Minibinder design against a bacterial VOC family protein

Target sequence: MYNALHTAAQQPHKQRGGDTMKVTRFSGLNVNAADFDTTVKFYEDVLGATVNVRHQVAGVDVARMSLGGVGIGLFDASGGDRPGVPHHTFVMEWGEDMDATIKTLEGRGAKVEGTRQHGEGPGYSVYVNDPSGNRIELSTDPN

Starting minibinder: GVREFKYPLVVAFPLNPDKTPKEIIEDAREKSKKYIEDFKKKHGIPENTKRIIDYFIIPKEGKIYVTVAYEKQ

Predicted starting complex, target first:
């Protein structure tokens, strides 16, 4: 690969950004609903959640709710479970460089299972599984 | 107030194994522009309609997905 010129002594190897990436808070859950409308009403009427957004992700109905200070993403799974749901979302302290964050996580032993770029801004998520197969989203906040 | 989004579009492209995630995302953003514009015309979606857009890299499938949904008026 070109970069130049780099066997040059001018480029001593340095730690990239140090090891500053860390989880700072819990953001919420994303779970499947076998019957979407009925499940949304359960959260609203029984548990007192507030529905903030109704939208679709990849053609699947999603309700974004607030309950007890956390976010809940409810995914319509009437046509089968969505890959990567359920999962837990944590907010991470991060640099703007997704590639560097992935390298840091993999260097710590994580298996990165996917990423999501949040629209046109700098926000992004990285998805990992813990050793037991539980899916975790590490997200830049606020998104 | 509930914000509601509709008019979902999903487009997928193969991953280039020689590219970093950032490069894959930028390539997908460029390749999806015409699909998004054609979709907006098909559904009569006004120029400045708010939207949610996401780029999902899924290595297991060898694909990046571009997903868009527009806010209902």

All structures and outcomes described here were computed, and none was measured.

1. What R3A did, basically, was leave predicted binding as it was. R3, in the binder's N-terminal loop, had made backbone hydrogen bonds with target N52 and R54. Such bonds need no particular side chain, which may be why alanine was tolerated. The variant could not be placed on the target with confidence, however, so its contacts were unknown. The starting design remained the incumbent.

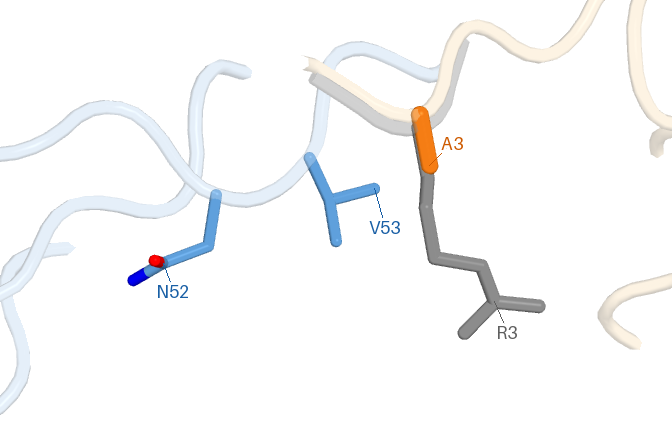
Binder mutation R3A beside target N52 and V53, with the old side chain in gray, the new one in orange and target residues in blue. Dashes in these pictures mark polar contacts in a single prediction; only those that persist from model to model count as bonds in the text.

2. The R3T/D54K variant was set against the incumbent, and its predicted binding was found to be inferior. Binder D54, on the second strand, had rested against target R116 and formed a salt bridge with it. Lysine would put a positive charge next to that arginine, a plausible cause of the loss. The variant had no reliable modelled position, though, and the threonine in the loop may have contributed. Neither mutation was kept.

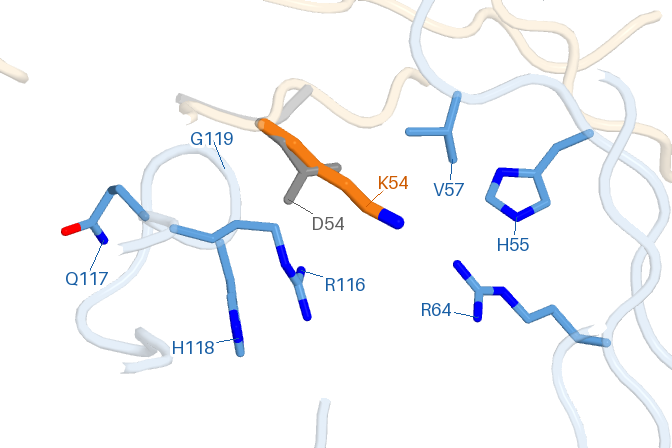
D54K, with the variant laid onto the earlier design's pose, near target R116, Q117 and H118.

3. The F56D/I57V variant was predicted to bind more avidly than the incumbent, and replaced it. On the binder's second strand, F56 had lain against target V57 and R116, while D56 touched only R116. An acidic group may suit that arginine's surroundings better than an aromatic ring, although no salt bridge was seen. Binder V57 kept the backbone hydrogen bond that isoleucine had made with target T115. The two mutations' contributions could not be separated.

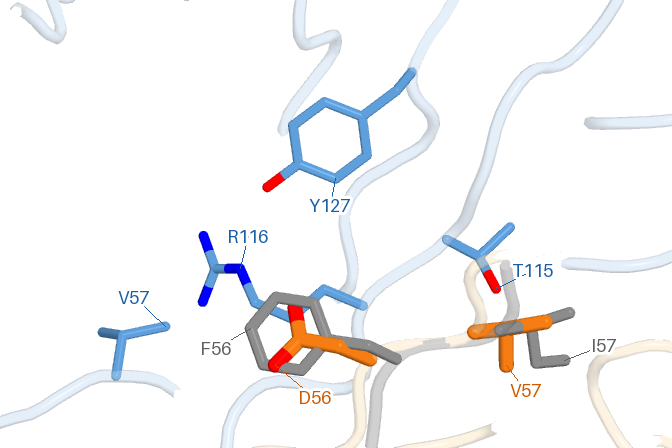
F56D/I57V with target V57, T115, R116 and Y127.

4. Variant P8N behaved as an improved binder in the prediction and became the incumbent. Position 8, on the binder's first strand, sat against target Q56 as either proline or asparagine, and binder R3 picked up a contact with target V53. Asparagine offers an amide that can pair with glutamine, and later models did show that hydrogen bond. This may have helped, though the contacts here changed too little to explain much.

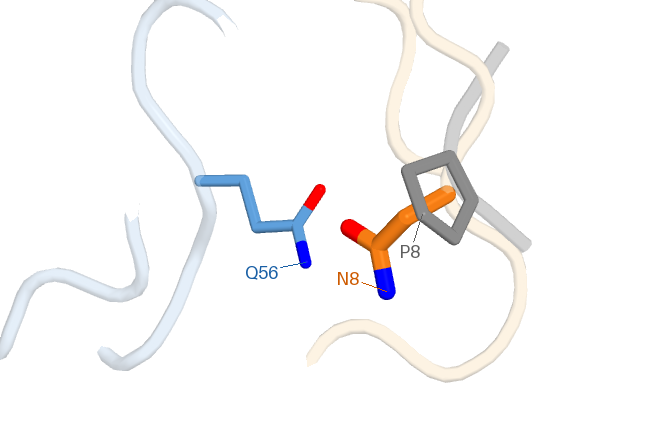
P8N beside target Q56.

5. V57H/T67V left computed binding essentially where it was. On the binder's second strand, H57 kept the backbone link to target T115 and added another hydrogen bond to it. On the third strand, T67 had hydrogen-bonded to the backbone of target A58, whereas valine, lacking a hydroxyl, only grazed target V57. Binder R29 also reached the backbone of target G119. Gains and losses may have cancelled, and the incumbent stayed.

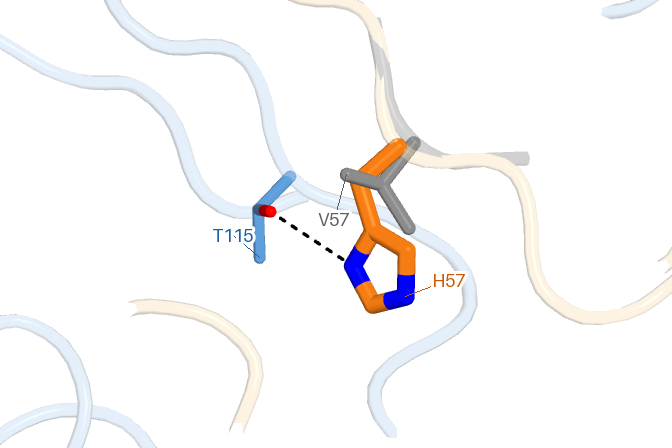
V57H beside target T115.

6. Set against the incumbent, P21Q/A69S showed superior predicted binding and was carried forward. P21, in the binder's helix, had touched only target I102. Glutamine spread across M98, D99 and I102, hydrogen-bonded to T115, and bonded through its backbone to D99, which may reflect the backbone NH that proline lacks. On the third strand, S69 bonded to the backbone of target Q56, where alanine had no lasting contact. Binder T20 lost its hydrogen bond to D99. Either mutation could have supplied the gain.

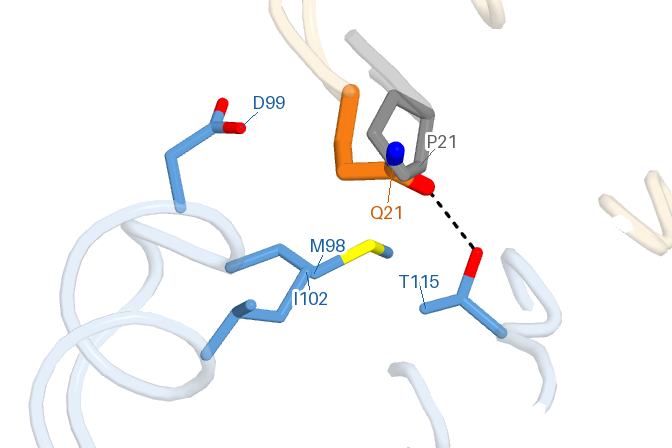
P21Q with target M98, D99, I102 and T115.

7. The Q21A/I25T variant was expected to bind more avidly than the incumbent, and took its place. Both mutations shortened side chains in the binder's helix. A21 gave up glutamine's contacts except the backbone hydrogen bond to target D99, and T25 stayed against target Q117 without reaching M98 as isoleucine had. Binder T20 regained its bond to D99, and binder I52 met target H55. Smaller residues may have let the helix settle more comfortably, though this step did not show which mattered more.

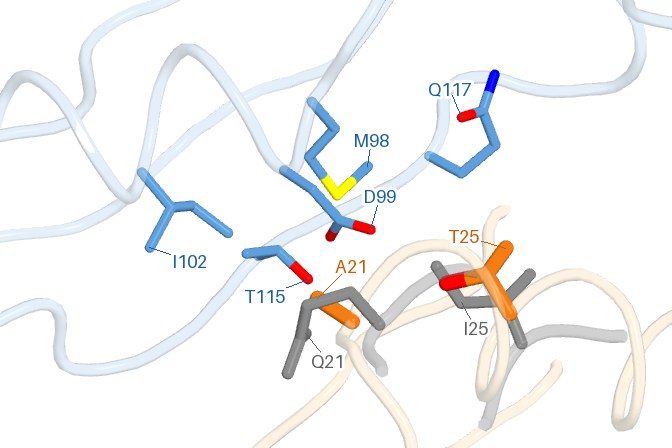
Q21A/I25T with target M98, D99, I102, T115 and Q117.

8. Variant N8P/D27E behaved, by prediction, as a binder equivalent to the incumbent and was not adopted. Returning proline to the first strand preserved the contact with target Q56 but removed asparagine's hydrogen bond to it. Position 27, in the binder's helix, made no persistent target contact as either acid. The advantage of N8 in step 4 may therefore have depended on the rest of the design, or E27 may have offset its loss.

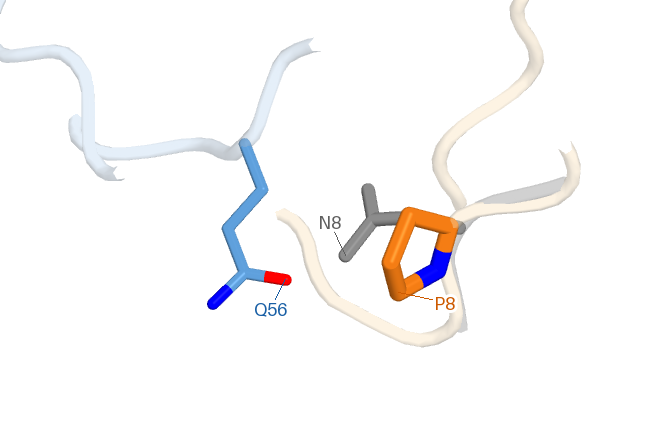
N8P beside target Q56.

9. R3A, now made on the newer incumbent, made no real difference to predicted binding. This time the contacts could be read: A3 retained both of the loop's backbone hydrogen bonds, to target N52 and R54, and also leaned on target V53. That supported the inference from step 1 that this position worked through its main chain and did not need arginine's length or charge. The incumbent kept R3.

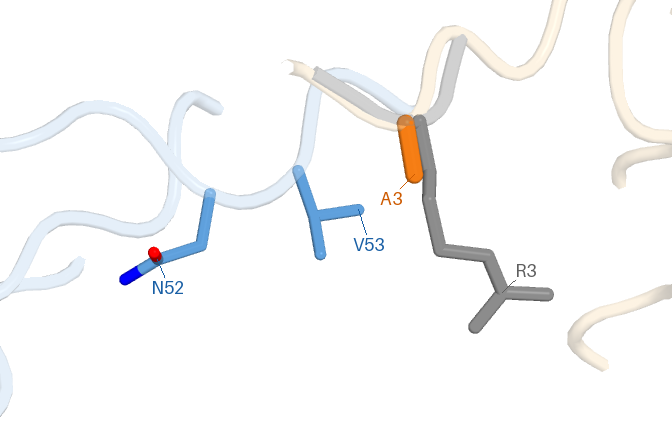
R3A with target N52 and V53.

10. When R3V/N8L was compared with the incumbent, its computed binding proved inferior, and it was dropped. V3 maintained the loop's backbone bonds to target N52 and R54. On the first strand, L8 still touched target Q56 but had no polar group to hydrogen-bond with it. Proline had lost the same bond in step 8 with no evident penalty, so that loss was an incomplete explanation. Leucine's bulk or valine's branching might have fitted poorly, but neither was tested alone.

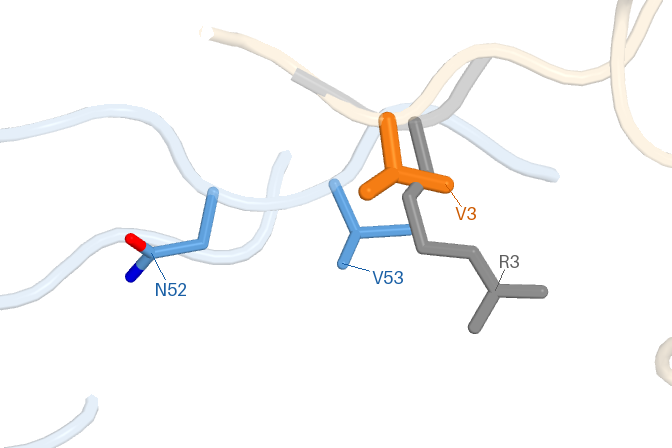
R3V with target N52 and V53.

11. The R51H variant was predicted to bind about as well as the incumbent. R51, on the binder's second strand, had formed a salt bridge with E120 in a target loop, and histidine replaced this with a hydrogen bond to the same glutamate. A polar partner for E120 thus seemed sufficient, even without a full positive charge. R51 was retained.

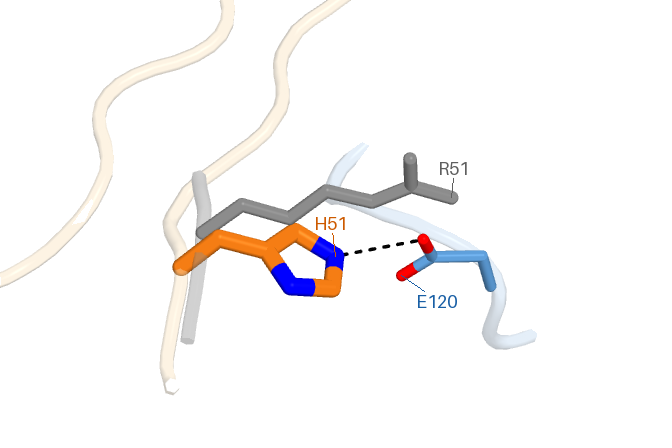
R51H beside target E120.

12. Variant I53N/Y55H behaved as a compromised binder in the model and was discarded. Both positions lie on the binder's second strand, and they kept their backbone hydrogen bonds, to target G119 and Q117 respectively. The smaller, more polar side chains no longer nestled against those residues as isoleucine and tyrosine had. This suggested that strand pairing benefited from side-chain cover as well, although the loss could not be assigned to one position.

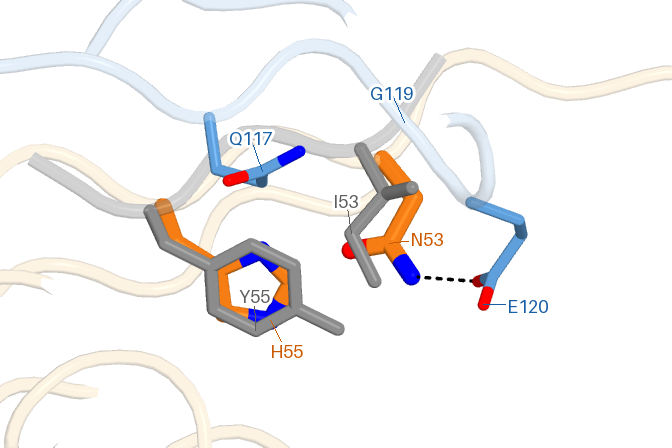
I53N/Y55H with target Q117, G119 and E120.

13. The net effect of I53E/K60F was to reduce predicted binding. On the second strand, E53 preserved both the backbone bond and the close contact with target G119, but brought a negative charge near target E120. F60, in a binder loop, settled against target P83, where lysine had only brushed E113. New contacts from binder Y55 to target G119 and binder P59 to target G114 did not rescue the variant. Charge repulsion was a reasonable suspect, though F60 could not be cleared. The incumbent stood.

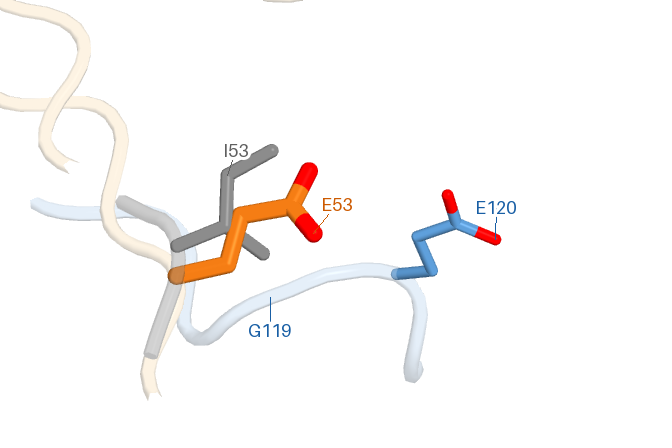
I53E with target G119 and E120.

14. P14S/A21Q was set against the incumbent, and its modelled binding was inferior, so it was not kept. Back in the helix, Q21 again touched target M98, D99 and I102, and both contacted and hydrogen-bonded to T115. The backbone bond to D99 was present with either residue. Position 14, on the binder's first strand, had no stable target contact before or after. Glutamine's extra contacts did not add up to a gain, consistent with step 7, but losing P14 might also have disturbed the binder's fold.

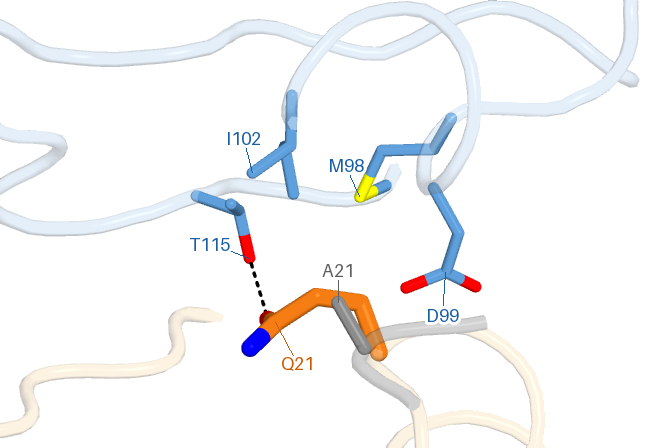
A21Q with target M98, D99, I102 and T115.

15. The I52H/V57N variant was likely, on the predictions, to bind about as well as the incumbent, which stayed in place. On the second strand, H52 rested against target H55 as isoleucine had. N57 held the backbone bond to target T115 and made additional contact with that residue, while binder I53 came against target E120. Together with step 5, this suggested that binder position 57 served mainly through its backbone and accepted varied side chains.

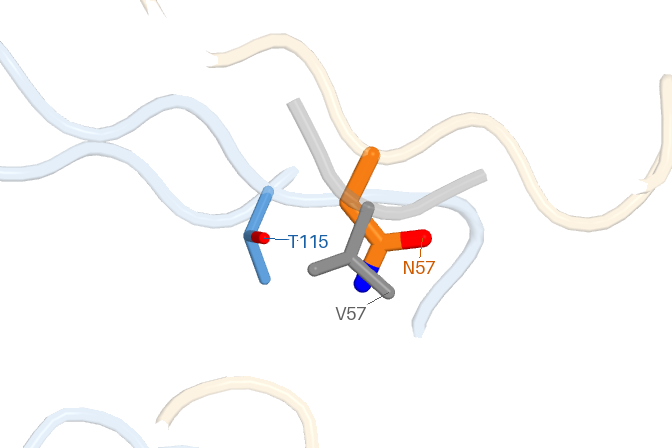
V57N beside target T115.

16. Variant E4P/R51N behaved as a weaker predicted binder and was rejected. In the N-terminal loop, P4 pressed on target R54, which glutamate had scarcely reached. However, binder R3 lost its backbone bonds to target N52 and R54, and binder F5 left target V53, perhaps because proline constrained the loop. On the second strand, N51 lost the link to target E120, although binder R29, I53 and Y55 all gained contacts with that glutamate. Either disruption could have accounted for the decline.

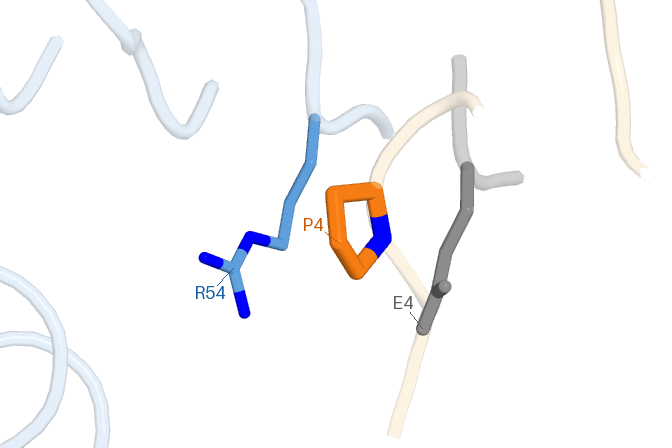
E4P beside target R54.

17. What R29Q did, basically, was boost predicted binding, and it became the incumbent. R29, in the binder's helix, had hydrogen-bonded to the backbone of target G119, while glutamine only skimmed Q117 and G119. Binder Y55 now lay against G119. Removing the long, charged side chain may have let the tyrosine cover this target loop more closely, which would explain a gain that came despite a lost hydrogen bond.

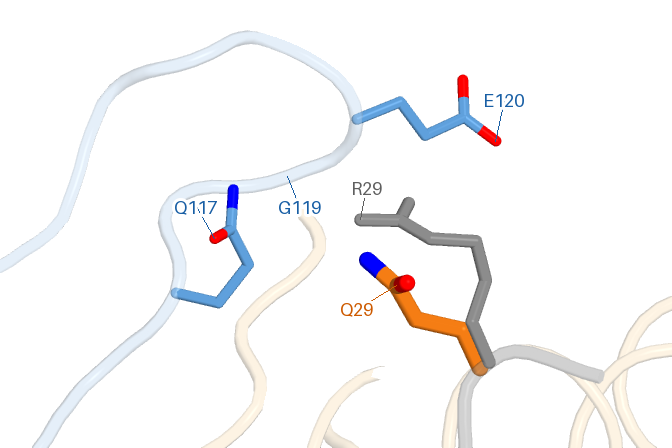
R29Q with target Q117, G119 and E120.

18. Set against the incumbent, T25I was found to have far inferior predicted binding and was not kept. Isoleucine in the binder's helix maintained threonine's contact with target Q117 and restored the one with M98, so the contacts alone did not explain the large drop. The bulkier, nonpolar side chain may have crowded the site or suited Q117 less well. As a lone mutation, it showed that T25 mattered in this design and suggested that I25T had contributed in step 7.

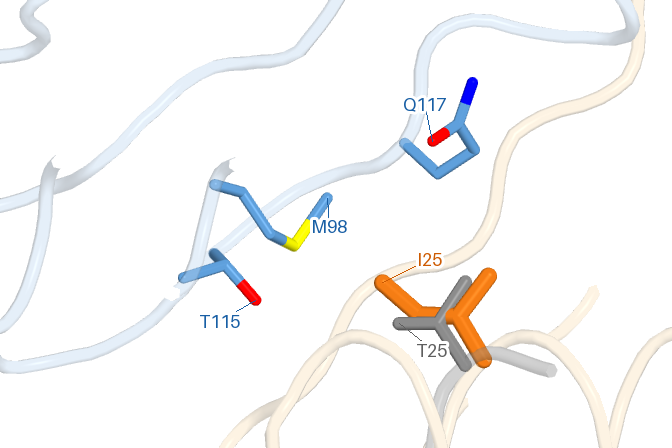
T25I with target M98, T115 and Q117.

The best design overall came from step 17 and was predicted to bind far better than the start, with a confidently modelled interface. It carried P8N, P21A, I25T, R29Q, F56D, I57V and A69S.

Final sequence: GVREFKYNLVVAFPLNPDKTAKEITEDAQEKSKKYIEDFKKKHGIPENTKRIIDYDVIPKEGKIYVTVSYEKQ

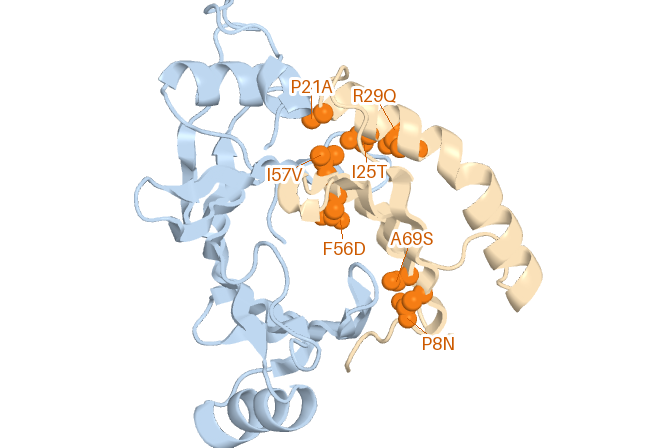
The whole final complex, with the target in pale blue, the binder in pale orange and side chains that differ from the start as orange spheres.

The predictions favored a binder that paired its backbone with two stretches of the target. Binder positions 3 and 5 bonded to target N52 and R54, with V2 and F5 covering V53 and its neighbors. Binder positions 53, 55 and 57 bonded to target G119, Q117 and T115. Positions 3 and 57 tolerated some variety, whereas the models preferred the substantial, largely hydrophobic side chains of I53 and Y55.

Around these pairings, the favored designs placed acidic residues at binder 54 and 56 beside target R116, and arginine or histidine at 51 for target E120. Binder N8 lay against target Q56, while V10, Y65 and T67 met target A58. In the helix, the predictions favored T20 and a small residue at 21 bonding to target D99, glutamine over arginine at 29, and especially threonine over isoleucine at 25.

The clearest thing to avoid was isoleucine at binder 25. Lysine at 54, glutamate at 53, smaller polar residues at 53 and 55, and proline at 4 were also suspect, though each appeared only alongside another mutation. Extra contacts were no guarantee of better predicted binding, and on the helix the models tended to favor shorter side chains that touched less of the target.